Designing a minibinder against an HTH hxlR-type domain-containing protein

The target is a bacterial HTH hxlR-type domain-containing protein.

Target sequence: MLILIALAAGPGRFSAVARMIPDISKRMLTQTFRDLERDGLIARTVFPTKPPSVEYRLTPLGSALLDPLAHLVGWAEQNHAAIQEARRRFEAGSVPDGKPDAFAPRSSADVSAD

Starting binder sequence: HHEEEEEKEEIRILRIIFFLATLLYYVAIRRIDAEEEKTEDARGRREKVRSRFSFVLSLLATRLVSLYRRLGDEEDARAIERQFRATFQ

Structure prediction before any mutation:
């Protein structure tokens, strides 16, 4: 939990990891960075190199946002089995419309320890 | 009332959260992979991270796609769907 926050908050690492997000549109990436900078969640740094280089970093406010995200992920872990069972019961009691759920998590066939 | 303005603001916030959560996922995976661990404990940690983030990101993506489509932004809705699939397959 704290390790994730530290890794995301490191100077220059935010932009490097963001570029590694597969299949993101440049338009959406550019707009998201503008919105993040406008809201004070990231900061731009221009380094005096030849040519000048630009890096983004999380601000203290941006880093603080990672904490509630980590708690949400923790909640999801604690409740994952219950939510999967609730989904299964709902689909078993519903009239299927035949459309696949594009966002359904992959079935984890590998068994975690009972 | 300006319900459309509220939906656009919600899209902006959710897009930020979706992006940051996706970033946290890749950072977590890279850290596990950088530890050069082939143990069952490392595989278990990697799968837990994937499962946690996949669930949270699916909730965010579902709402984002719904809002984009309500506003007629089909291209952006498809971009979210494509990014989620590419992340978790």
């Amino acid at each position: 939990m704290l390790i994730l926050i530290a890794l995301a908050a490191g100077p220059g690492r935010f932009s490097a990891v963001a570029r590694m997000i597969p299949d993101i549109s440049k338009r959406m990436l550019t707009q998201t960075f503008r919105d993040l900078e406008r809201d004070g969640l990231i900061a731009r740094t221009v380094f005096p190199t030849k040519p000048p280089s630009v890096e983004y970093r999380l601000t203290p406010l941006g880093s603080a946002l990672l904490d509630p995200l980590a708690h949400l992920v923790g909640w999801a872990e604690q409740n994952h089995a219950a939510i999967q069972e609730a989904r299964r019961r709902f689909e078993a009691g519903s009239v299927p419309d035949g459309k696949p759920d594009a966002f359904a998590p992959r079935s984890s066939a590998d068994v975690s320890a009972d | 009332h300006h319900e459309e303005e509220e939906e656009k603001e919600e899209i902006r916030i959710l897009r930020i959260i979706f992006f940051l959560a996706t970033l946290l996922y890749y950072v977590a995976i890279r850290r596990i992979d950088a530890e050069e661990e082939k143990t069952e404990d490392a595989r278990g940690r990697r799968e837990k991270v994937r499962s946690r983030f996949s669930f949270v990101l699916s909730l965010l993506a579902t709402r984002l796609v719904s809002l984009y489509r309500r506003l007629g932004d089909e291209e952006d809705a498809r971009a979210i769907e494509r990014q989620f699939r590419a992340t978790f397959q």

However plausible they look, all structures and binding effects here are computed predictions, not measurements.

The first candidate is F19M/L20M, in binder helix 1. F19 sits among target A18, I21, I24, L29, T32 and F33, while L20 touches target F14, L65 and L66. The modeled complex suggests that the pair leaves binding about unchanged, so the starting design remains the parent sequence. M19 loses target A18, I21 and F33 but adds M28, and M20 loses target F14. Flexible, nonpolar methionines apparently fill this greasy surface adequately.

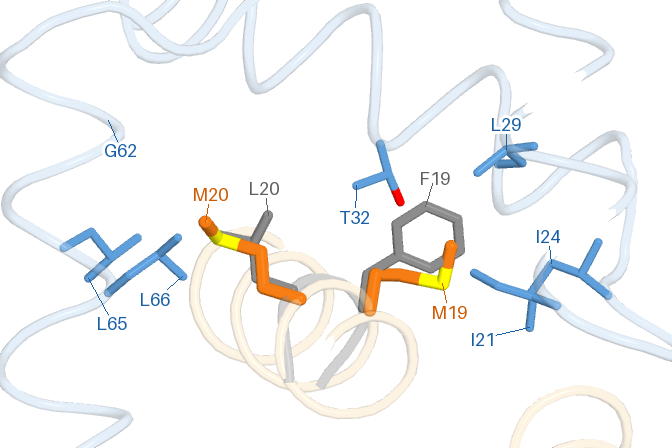
F19M/L20M, with old side chains in gray, new ones in orange, and target residues including I21, I24, L29, T32, L65 and L66 in blue. These views use one predicted model apiece and draw its polar contacts as dashes; the description keeps to bonds found in a majority of the models.

Next is V56I/E81D. Binder V56, in helix 2, rests on target L72 and V73, and E81, in helix 3, touches target F103. This variant's predicted affinity stays level with the parent sequence, which is kept. I56 trades target V73 for A76, and the shorter D81 has no lasting contact. Both substitutions preserve side-chain chemistry, which may be why they are tolerated.

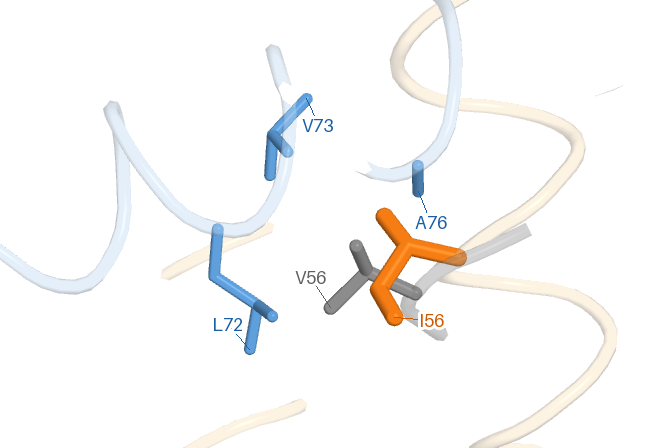
V56I beside target L72, V73 and A76.

R15S replaces a helix 1 arginine that lies against target M28 and Q31, hydrogen-bonds to T32 and forms a salt bridge with D35. The takeaway is that predicted binding deteriorates, and the substitution is dropped. The binder can no longer be placed reliably on the target, so there are no new contacts to interpret. Serine may simply be too small for this site.

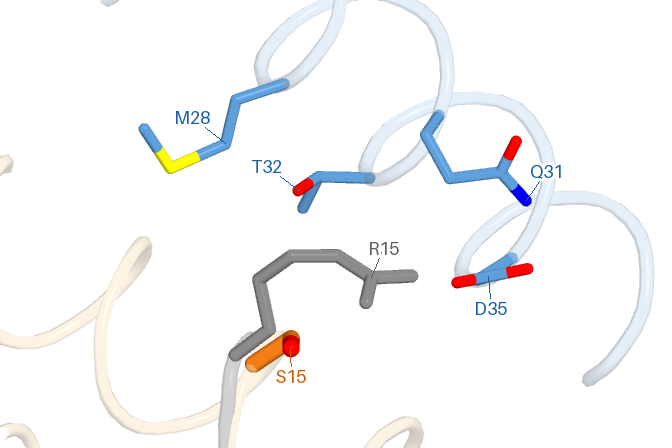
R15S with target M28, Q31, T32 and D35.

Y26N changes a helix 1 tyrosine that leans on target I21 and P22. In terms of predicted binding, it is neither a gain nor a loss, and the parent sequence stands. N26 instead touches target M20 and hydrogen-bonds to its backbone, perhaps making up for the missing ring.

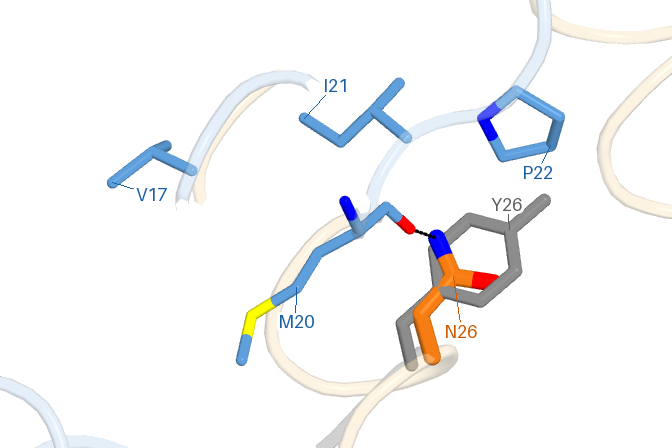
Y26N near target V17, M20, I21 and P22.

A79D alters a helix 3 alanine that only grazes target M28. This candidate is predicted to be a better binder, and it becomes the parent sequence. D79 rests against target M28 and forms a salt bridge with R27. A longer side chain likely helps by reaching surface that alanine cannot, though this comparison does not separate size from charge.

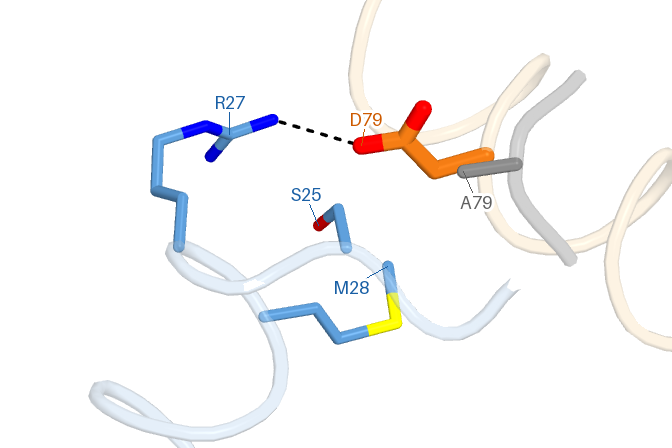
A79D with target S25, R27 and M28.

Y26H returns to the binder tyrosine lying on target I21 and P22. With this substitution, affinity is expected to stay put, and the parent sequence keeps tyrosine. H26 retains both contacts and adds target M20. Since asparagine also serves, this position seems to have little preference among these polar side chains.

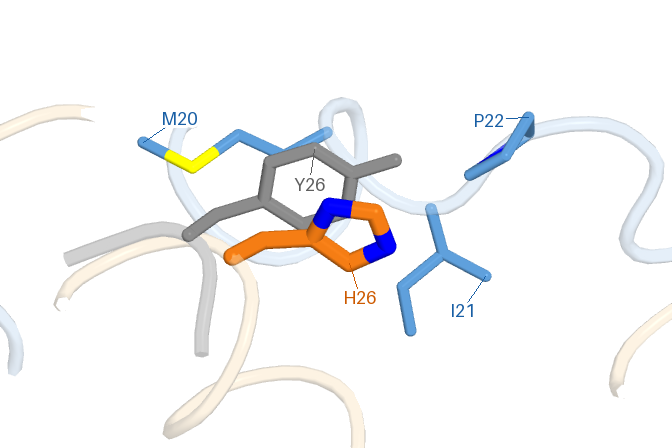
Y26H beside target M20, I21 and P22.

R52S/L60F makes two changes in helix 2. Binder R52 forms a salt bridge with target E77, while L60 has no persistent target contact. The modeled complex suggests that the pair tightens binding greatly, and both substitutions enter the parent sequence. S52 still touches target E77, without the salt bridge, and F60 reaches target L72. Binder F55 also gains target W75, and binder E81 gains target A102. Removing a bulky arginine or adding a ring may let the helix settle better, but this candidate cannot tell us which matters.

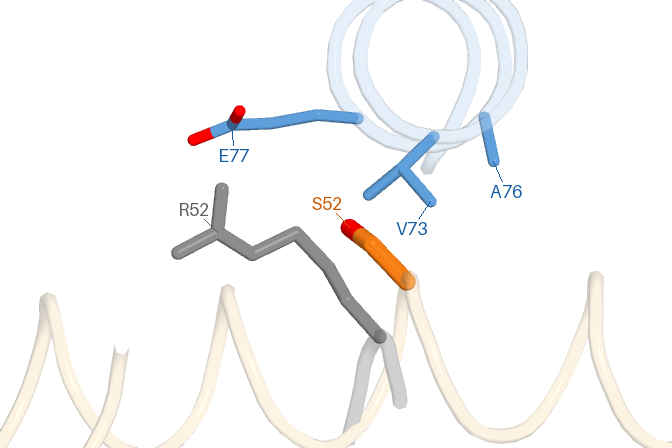
R52S with target V73, A76 and E77.

In R15N/V65E, the helix 1 arginine being replaced touches target M28 and Q31 and pairs with D35, and the helix 2 valine touches target F103. The variant's computed affinity stays level with the parent sequence, so neither substitution is kept. N15 only brushes target M28 and T32, and binder positions 61, 65 and 81 all lose target F103. The contacts do not explain why this costs so little, but the salt bridge to target D35 appears dispensable in this setting.

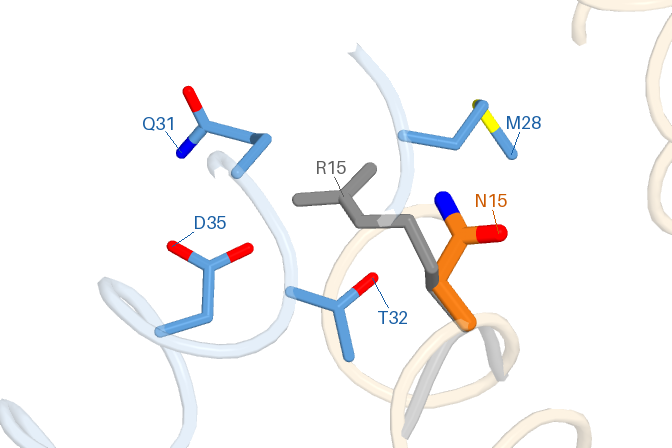
R15N near target M28, Q31, T32 and D35.

R50Y changes a helix 2 arginine with no stable partner on the target. Here the takeaway is that predicted binding holds steady, and the parent sequence is unchanged. Y50 finds no stable partner either, so its ring probably has little to contribute.

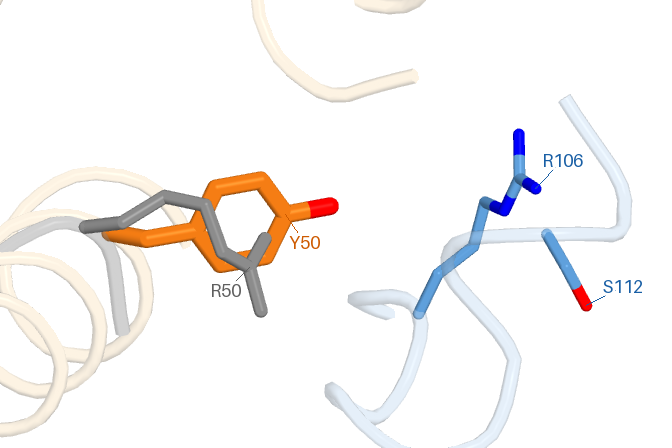
R50Y with target R106 and S112.

A86R replaces a helix 3 alanine that touches target D23. For modeled binding, it is neither an advance nor a setback, and alanine stays. R86 keeps the contact and adds a salt bridge to that aspartate. Such pairs often yield little, and here the cost of shedding water and ordering a long side chain may cancel the attraction.

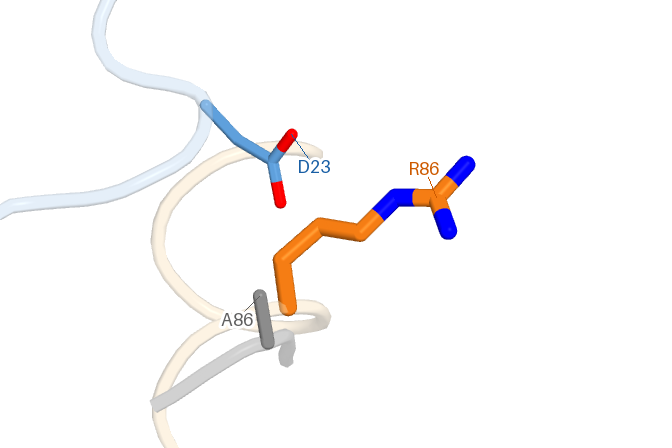
A86R beside target D23.

Now consider F55L/I80F. Binder F55, in helix 2, lies against target W75, I83 and R87, and I80, in helix 3, rests on target M28. The prediction marks this as a much worse binder, and it is set aside. L55 keeps only target I83, while F80 hardly meets M28 despite its size. Lost aromatic packing at 55, a poor fit at 80, or both could be responsible.

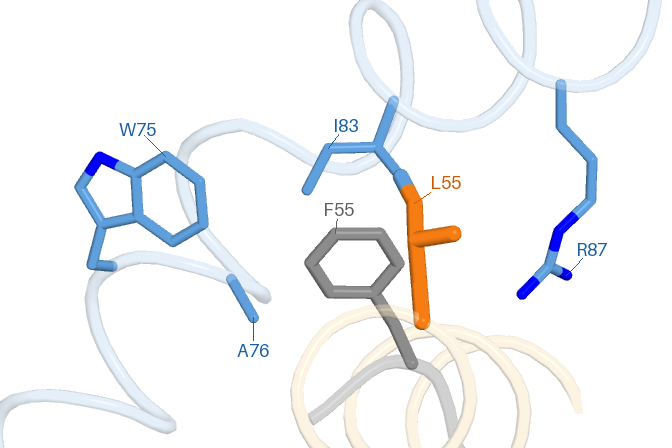
F55L among target W75, A76, I83 and R87.

F60V shrinks the helix 2 residue that touches target L72. With valine here, affinity is expected to stay where it is, and the parent sequence retains F60. V60 makes no sustained target contact, so the ring's contact seems unnecessary. This points toward R52S as the source of the earlier large gain, although that substitution has not been tested alone.

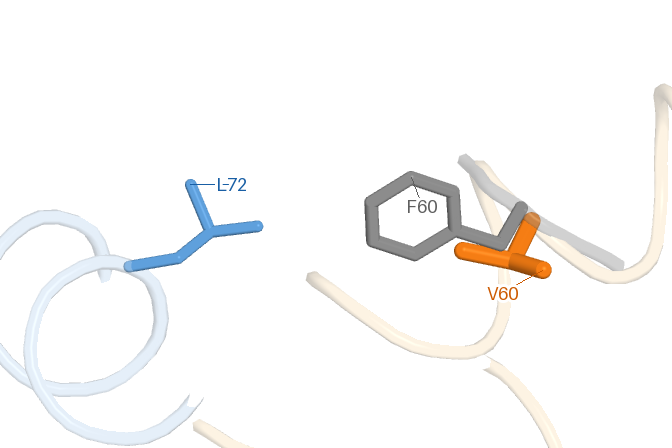
F60V with target L72.

T62Y/Q83K changes a helix 2 threonine that skims target F103 and a helix 3 glutamine that touches target I24. The modeled complex suggests that the pair loosens binding, so it is not carried forward. Y62 has no lasting contact, and K83 shifts to target I21. The added bulk or the new charge may suit these target loops poorly, but the two effects cannot be separated.

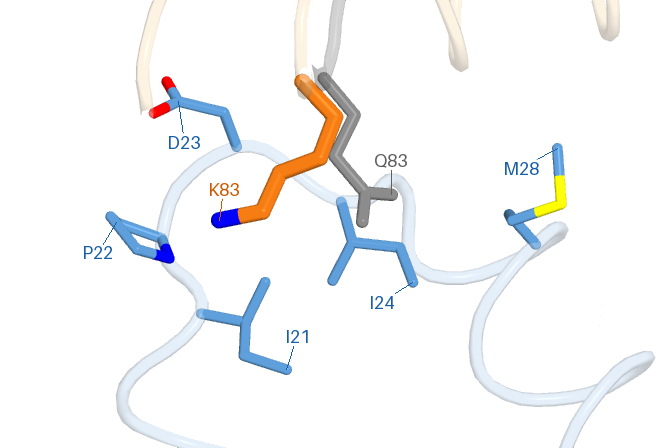
Q83K near target I21, P22, D23, I24 and M28.

L24M replaces a helix 1 leucine nestled against target L66 and L69. This variant's predicted affinity rises above that of the parent sequence, and the substitution is adopted. M24 keeps both contacts and extends to target A70. Its longer, unbranched side chain probably follows this nonpolar surface more closely.

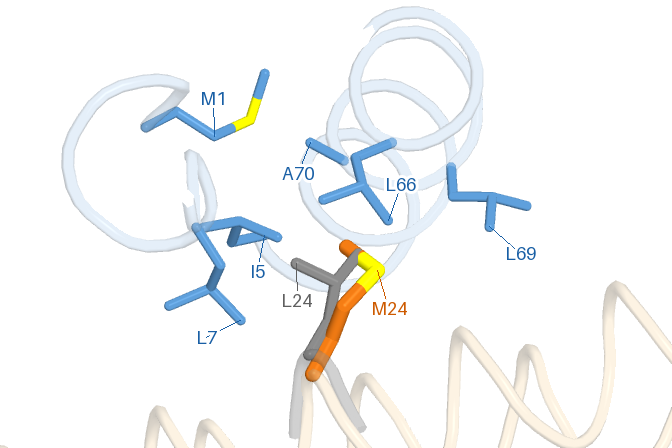
L24M with target residues including L7, L66, L69 and A70.

M24Q/D79A changes that methionine, which touches target L66, L69 and A70, along with the helix 3 aspartate, which now hydrogen-bonds to target S25. The takeaway is that predicted binding deteriorates sharply, and the parent sequence stands. Q24 touches target L66 and hydrogen-bonds to its backbone but loses L69 and A70, while A79 scarcely reaches target M28. Burying a polar amide among leucines is plausibly costly, but the pair also undoes the helpful A79D, so neither change takes all the blame.

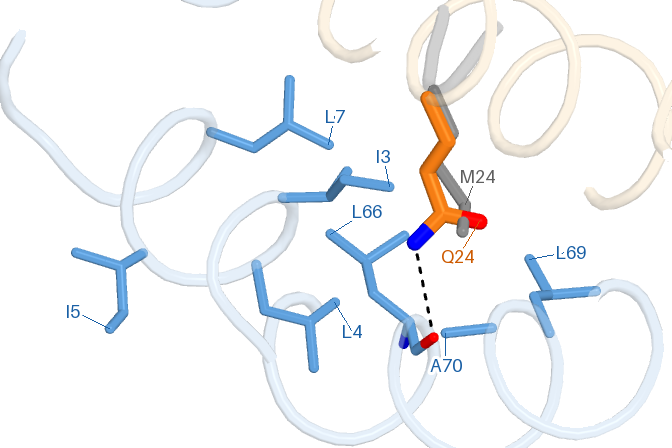
M24Q with target residues including L4, L66, L69 and A70.

D79L replaces the same binder aspartate, the hydrogen-bond partner of target S25. In terms of predicted binding, it is neither a gain nor a loss, and D79 stays. L79 lies against target R27. Since an uncharged residue does about as well, the advantage over alanine probably comes from reaching this patch, with no strict need for negative charge.

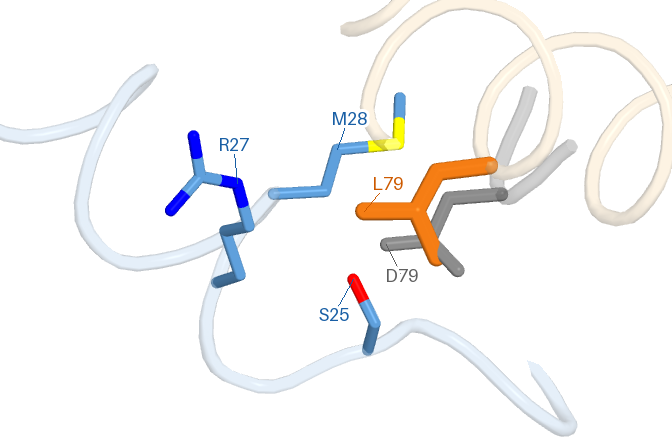
D79L beside target S25, R27 and M28.

The best design overall carries L24M/R52S/L60F/A79D. It is predicted to bind far better than the starting design, and its interface is modeled with confidence.

Final binder sequence: HHEEEEEKEEIRILRIIFFLATLMYYVAIRRIDAEEEKTEDARGRREKVRSSFSFVLSLFATRLVSLYRRLGDEEDARDIERQFRATFQ

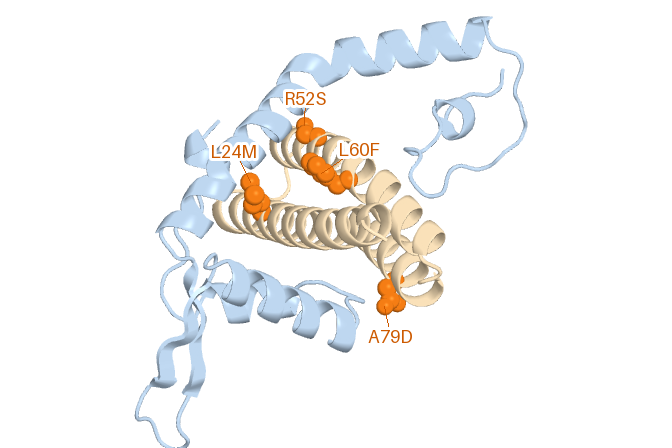
The whole final complex, with the target in pale blue, the binder in pale orange and side chains that differ from the start as orange spheres.

The predictions favor a nonpolar face on binder helix 1, where I16, F19, L20, L23 and M24 cover a surface that includes target F14, I21, L36, L66 and L69. Methionine is preferred to leucine at 24 and tolerated at 19 and 20. On helix 2, they favor a small serine at 52, introduced together with F60, though valine also serves at 60. They support keeping aromatic F55 against target W75 and I83, and a branched nonpolar residue at 56. On helix 3, position 79 does best with more reach than alanine, from either aspartate or leucine, and I80 is worth keeping against target M28.

Binder positions 26, 50 and 86 look permissive, and an extra salt bridge does not by itself raise predicted affinity. The predictions argue against serine at binder position 15 and against T62Y/Q83K, and most strongly against F55L/I80F and M24Q/D79A. Those last two are judged as pairs, but each gives up close nonpolar packing, which seems the feature most worth protecting against this target.